Client: My nanobody covers a patch of helices, strands and loops on a PemK-like protein from Bacillota.

The target: MDLEIGQVISARIRFNNFGLKSSSKHPYLIVGIDEELRTVEIAQLDSLQGKEYKAAMRCNKVIFCDEPIETVIDRDSYVQLDNTFRVELYDGLTRYRRQTDKLSEEKLKDVLKSYRSYHEVHHIDENKQVYMDRGEFENLQNT

The starting nanobody: QVQLQESGGGLVQPGGSLRLSCAASGTTFIMKSAGWYRQAPGKERELVASIIMAGKLIYAESVEGRFTISRDNVKNTLYLQMNSLKPEDTAMYYCRDSFRNSWGQGTQVTVSS

This is the structural model for those sequences.
């Protein structure tokens, strides 16, 4: 299994427990891998372009694409902290990886700290806590 | 920082029942994602049952229908109700807080005639 925390996957997912799902692939940062439970935790990445007000929101963590120059994002971005998305860990999941590179070490540590700290102190709306098993996840990619 | 203590293990005959408890202390936020794992001598540790975010429950195929995981948020305690026990269930059972990757010390369950 070659997935690593800090890599980005491009996928379609279900966004909530009422069945809302993406119509196109979006980038997600891998923020956790739990081999004991067999899950991968991902967080939505979005561009700041045209949405700079998002940088001031506590539920968002900004990642600048400069210094060090990042290869897994191509523009200044933010991670949404107020969702949890988990996917079953299985061998075929690697084919949705954008590339093998990871977010730079220092920025990754910073993002992971913000992600964990947010989840320790904030209740995530149950509707925003999503788990997709392998079958559901694969089906979403084919529709 | 979180400390987990399992209890309720013991020796039981095939077909019997046990209820395991996992008390959490230290920081208070153990119950979002927590579960039970087991390890028999010479075998790899395996998932038995887990509560994940949004109240989703995961059971190993070998225990589904016989074991029930639950939690008490007031007592900050995770439970595993184990019914219709078989000799194959003999193992050390561990409680785990998946969010912090914290493990308890384990409680022995032995199913034997």
């Amino acid at each position: 299994m070659d997935l690593e925390i800090g890599q980005v996957i491009s996928a379609r997912i279900r966004f909530n427990n009422f069945g809302l799902k993406s119509s196109s692939k979006h980038p997600y940062l891998i923020v956790g891998i739990d081999e004991e439970l067999r899950t991968v935790e991902i967080a939505q990445l979005d561009s700041l372009q045209g949405k700079e007000y998002k940088a001031a929101m506590r539920c968002n963590k900004v990642i600048f694409c400069d210094e060090p120059i990042e290869t897994v994002i191509d523009r200044d971005s933010y991670v949404q902290l107020d969702n949890t998305f988990r996917v079953e860990l299985y061998d075929g999941l690697t084919r949705y990886r954008r590339q093998t590179d990871k977010l730079s070490e220092e920025k990754l540590k910073d993002v992971l700290k913000s992600y964990r700290s947010y989840h320790e102190v904030h209740h995530i709306d149950e509707n925003k806590q999503v788990y997709m098993d392998r079958g559901e996840f694969e089906n979403l990619q084919n529709t | 920082q979180v400390q987990l203590q399992e209890s309720g293990g013991g020796l039981v005959q095939p077909g019997g029942s046990l209820r395991l408890s996992c008390a959490a202390s230290g920081t208070t936020f153990i119950m979002k994602s927590a579960g039970w794992y087991r390890q028999a001598p010479g075998k790899e540790r395996e998932l038995v049952a887990s509560i994940i975010m949004a109240g989703k429950l995961i059971y190993a195929e070998s225990v589904e229908g016989r074991f029930t995981i639950s939690r008490d948020n007031v007592k900050n305690t995770l439970y595993l109700q184990m019914n219709s026990l078989k000799p194959e269930d003999t193992a050390m059972y561990y409680c785990r807080d998946s969010f912090r990757n914290s493990w308890g010390q384990g409680t022995q369950v032995t199913v034997s005639s």

Consultant: All structures and outcomes here are computed, not measured. Numbering runs sequentially along each chain, without an antibody scheme.

Client: Binder Ile58, in CDR2, only grazes target Leu37 and Tyr131. Could Ile58Arg boost binding?

Consultant: Yes, a gain is predicted. Arginine hydrogen-bonds to Tyr131 and the Leu37 backbone, probably because it offers the reach and donors that isoleucine lacks. This becomes the current lead.

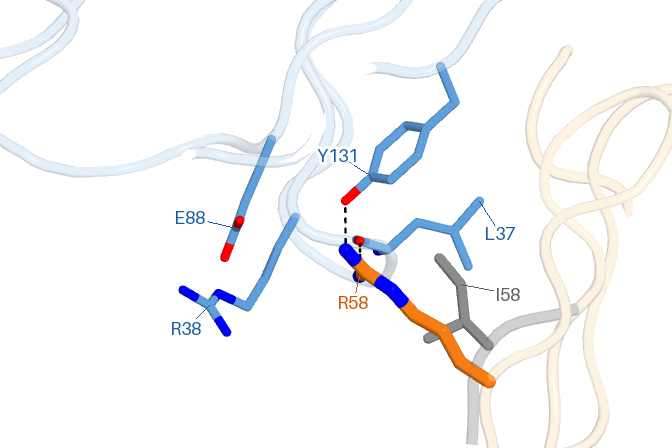
Ile58Arg beside target Leu37 and Tyr131, with the old side chain gray, the new one orange and target residues blue. Here and below, any dashes link polar atoms that lie close in one sampled model; some don't hold up in repeat predictions, and the text doesn't count them.

Client: Binder Met31, in CDR1, has no steady contact, while Phe99, in CDR3, rests against target Tyr115, Arg116 and His119. Is Met31Tyr/Phe99Leu better, worse or the same?

Consultant: Worse, by prediction. No reliable binding arrangement emerges, and neither change can be singled out.

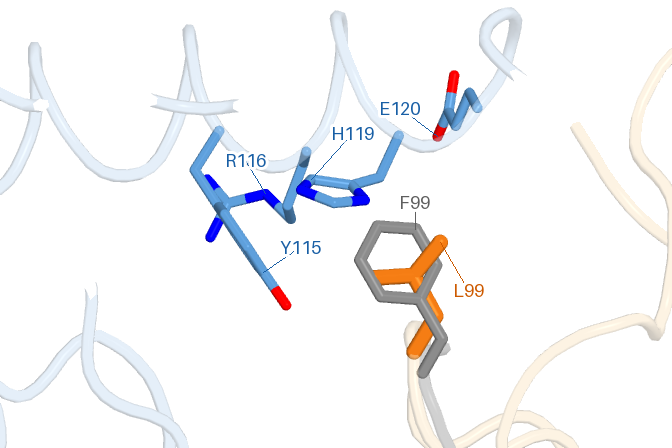
Phe99Leu with target Tyr115, Arg116 and His119.

Client: Does Met31Tyr alone, at that unengaged position, enhance binding?

Consultant: No, predicted binding is about level. Tyrosine hydrogen-bonds to target His119 and the His122 backbone and lies against His123 and Ile124, but these contacts bring no clear gain. The current lead stays.

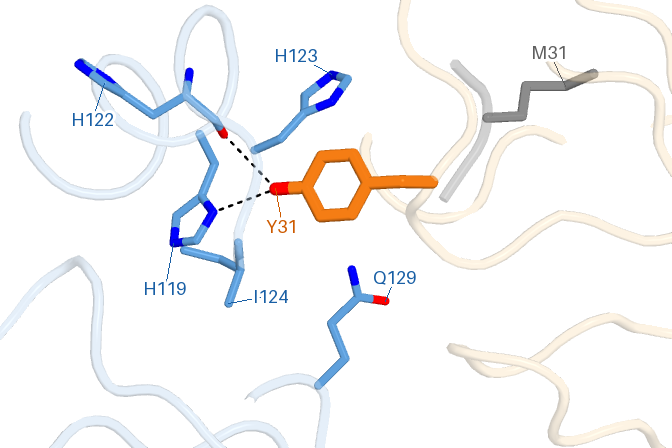
Met31Tyr with target His119, His122, His123 and Ile124.

Client: Binder Lys32, also in CDR1, hydrogen-bonds to target His119. Does Met31Tyr/Lys32Phe weaken binding?

Consultant: Yes, it is predicted to, and the binder's placement becomes uncertain. Since Met31Tyr alone is neutral, suspicion falls on phenylalanine, which cannot make lysine's hydrogen bond.

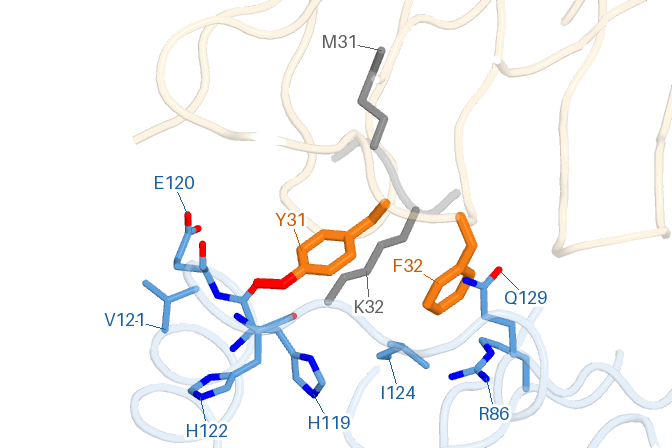
Met31Tyr/Lys32Phe near target His119, His122 and Ile124.

Client: Binder Arg100, in CDR3, forms a salt bridge with target Glu120. Could Arg100Lys strengthen binding?

Consultant: No, binding is expected to fall. Lysine keeps the salt bridge, so the contacts leave the loss unexplained.

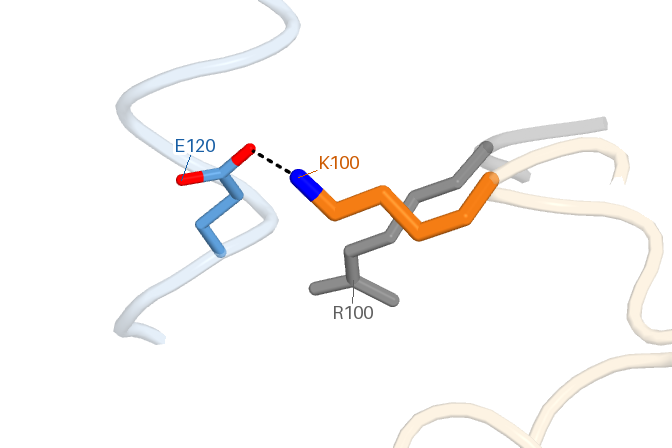
Arg100Lys with target Glu120.

Client: In CDR2, binder Met53 lies against target Arg86 and Gln129, and Arg58 bonds to Leu37 and Tyr131. How does Met53Gln/Arg58Gln compare?

Consultant: It is predicted to be far worse, with no dependable complex. Shorter, neutral glutamine may miss arginine's hydrogen bonds, though position 53 could also contribute.

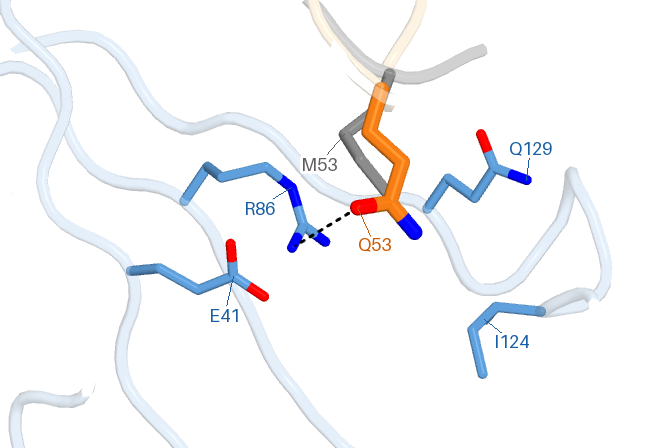
Met53Gln with target Arg86 and Gln129.

Client: Binder Phe29, in CDR1, just brushes target Glu120. With Met53 still against Arg86 and Gln129, does Phe29Asn/Met53Asn enhance binding?

Consultant: Yes, in the predictions. Asn29 hydrogen-bonds to the backbone of target His119 and His122. Asn53 keeps methionine's neighbors and bonds to the Val130 backbone. Binder Ser98 also gains a bond to target Arg86. Small amides seem suited to this exposed backbone, though the credit cannot be divided. Both changes join the current lead.

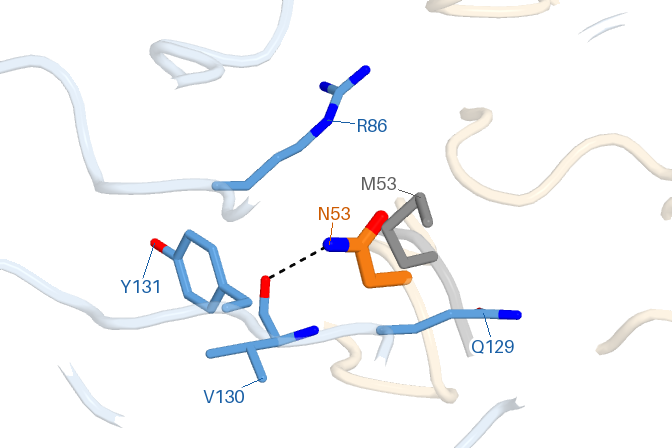
Met53Asn with target Arg86, Gln129 and Val130.

Client: In CDR1, binder Ile30 hardly meets target His123, and Ser33 skims Leu37 and Arg86. Does Ile30Gln/Ser33Lys make a weaker binder?

Consultant: Yes, much weaker by prediction, with no trustworthy placement. A long, positive lysine might crowd or repel Arg86, but its effect is not isolated.

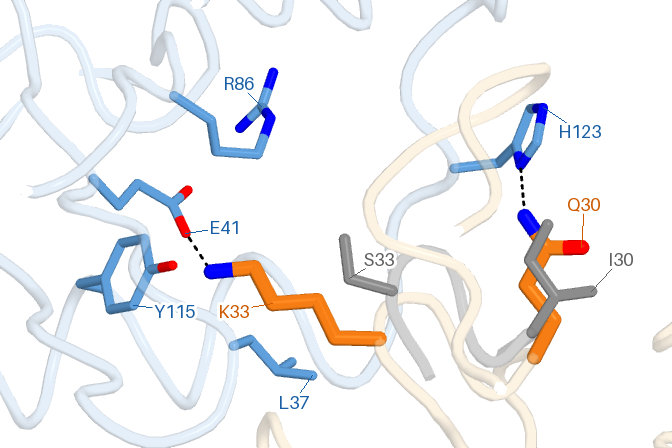
Ile30Gln/Ser33Lys with target Leu37, Arg86 and His123.

Client: Binder Lys56, in CDR2, leans on target Tyr131, and Arg58 bonds to the Leu37 backbone. Could Lys56Ile/Arg58Lys boost affinity?

Consultant: No, a large drop is predicted, and the binding mode is unresolved. Lysine may reproduce arginine's bonding geometry poorly, or branched isoleucine may fit badly against Tyr131.

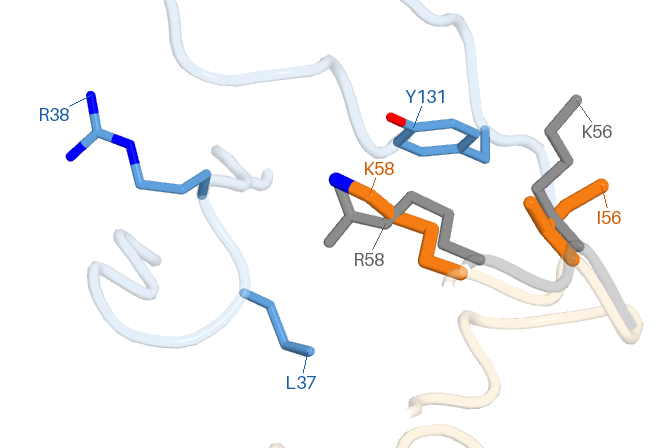
Lys56Ile/Arg58Lys with target Leu37 and Tyr131.

Client: The backbone of binder Ala54, in CDR2, bonds to target Gln129, and Phe99 still meets Tyr115, Arg116 and His119. Is Ala54Leu/Phe99Tyr better, worse or the same?

Consultant: Far worse, as modelled. Both changes add bulk and either might crowd the interface, but there is no reliable structure to tell us.

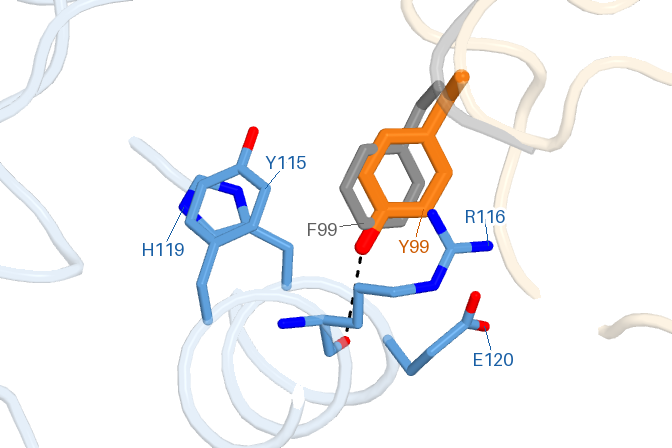
Phe99Tyr with target Tyr115, Arg116 and His119.

Client: Does Phe99Val alone, against those same three residues, enhance binding?

Consultant: No, predicted binding falls sharply, and the complex becomes uncertain. Valine is hydrophobic, but probably too short to reach Tyr115 and His119.

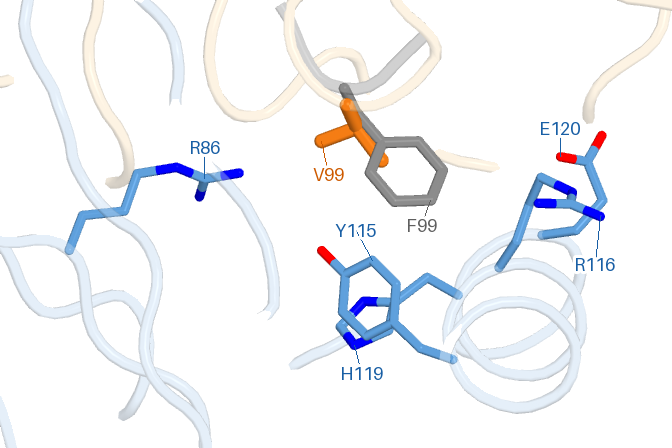
Phe99Val with target Tyr115, Arg116 and His119.

Client: Binder Arg96, in CDR3, forms a salt bridge with target Asp34 and touches Glu36, while Arg58 holds the Leu37 backbone. Does Arg58Lys/Arg96Lys weaken binding?

Consultant: Yes, greatly, according to the prediction, which finds no convincing fit. Both charges survive, so arginine's reach or its broad, hydrogen-bonding tip likely matters at one or both positions.

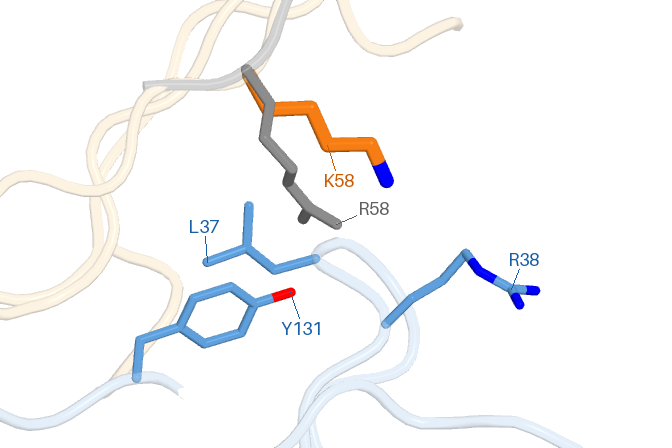
Arg58Lys with target Leu37, Arg38 and Tyr131.

Client: Binder Ser98, in CDR3, hydrogen-bonds to target Asp34 and Arg86. Could Ser98Glu boost binding?

Consultant: No, it is expected to be far weaker, with no settled placement. Glutamate could pair with Arg86 in principle, but it probably crowds the site and repels Asp34. Serine's small hydroxyl can serve both partners.

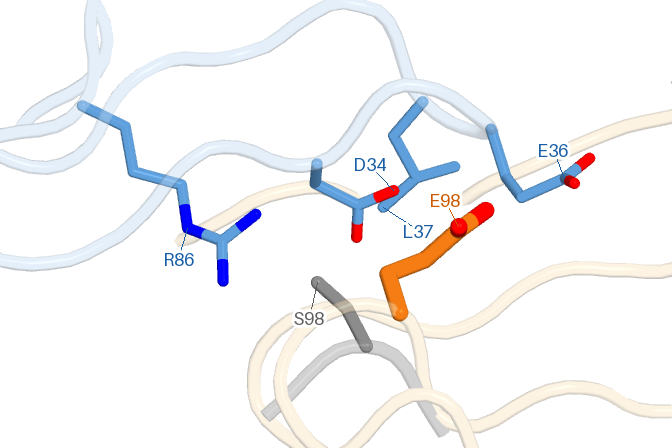
Ser98Glu with target Asp34, Glu36 and Arg86.

Client: Binder Arg100 still pairs with target Glu120. How does Arg100Lys compare now that the current lead has both asparagines?

Consultant: It is predicted to be far worse, this time without a credible complex. Two losses suggest that positive charge alone is insufficient here.

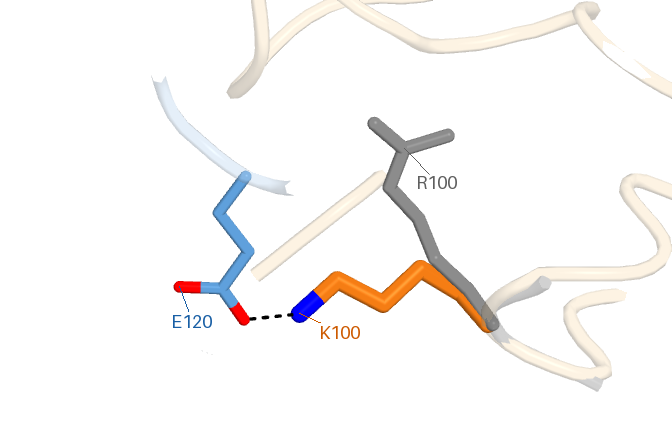
Arg100Lys beside target Glu120.

Client: Binder Lys56 rests on target Tyr131, and Phe99 on Tyr115, Arg116 and His119. Does Lys56Tyr/Phe99Leu enhance binding?

Consultant: Yes, predicted binding improves, and both changes are kept. Tyr56 sits against Tyr131, perhaps offering a broader surface than lysine. Leu99 retains Tyr115 and His119 but loses Arg116, and binder Asn53 leaves target Arg86. Neither change is isolated, and leucine's earlier loss alongside Met31Tyr suggests that its effect depends on context.

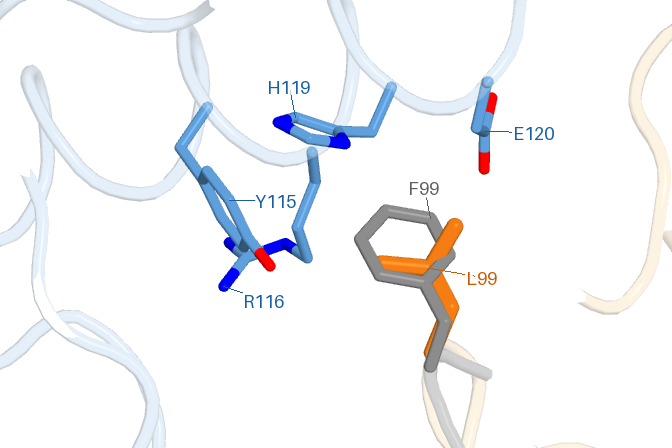
Phe99Leu with target Tyr115, Arg116 and His119.

Client: Which design is best overall?

Consultant: The one carrying Phe29Asn/Met53Asn/Lys56Tyr/Ile58Arg/Phe99Leu. It is predicted to bind far better than the start, with a confidently modelled interface.

Its sequence: QVQLQESGGGLVQPGGSLRLSCAASGTTNIMKSAGWYRQAPGKERELVASIINAGYLRYAESVEGRFTISRDNVKNTLYLQMNSLKPEDTAMYYCRDSLRNSWGQGTQVTVSS

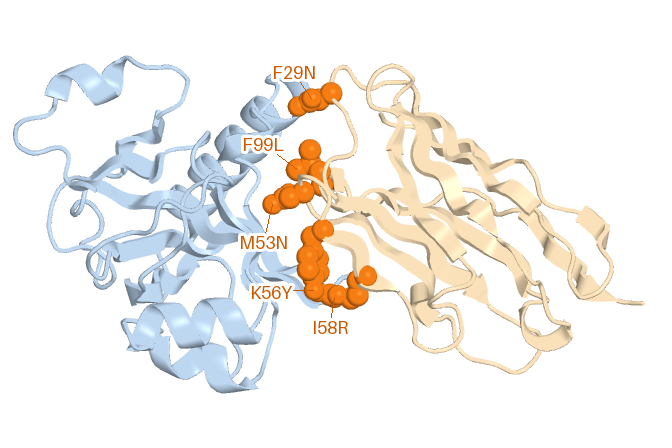
The final complex, with the target pale blue, the binder pale orange and side chains that differ from the start as orange spheres.

Client: What does this target want from a binder?

Consultant: The predictions favor hydrogen bonds to its backbone: binder Asn29 to target His119 and His122, Asn53 to Val130, and Arg58 to Leu37. For the target's acidic residues they favor arginine, with binder Arg96 at Asp34 and Arg100 at Glu120, while framework Tyr37, Arg45 and Trp103 surround target Glu36.

They also favor a small hydroxyl at binder position 98, between target Asp34 and Arg86, tyrosine at 56 against Tyr131, and leucine or phenylalanine at 99 against Tyr115 and His119. Binder Lys32 and Ala54 remain beside target Gln129.

They disfavor lysine at binder position 100, glutamate at 98, valine at 99 and probably phenylalanine at 32. Replacing Arg58 or Arg96, or enlarging Ser33 or Ala54, looks risky too, though that evidence comes only from paired changes.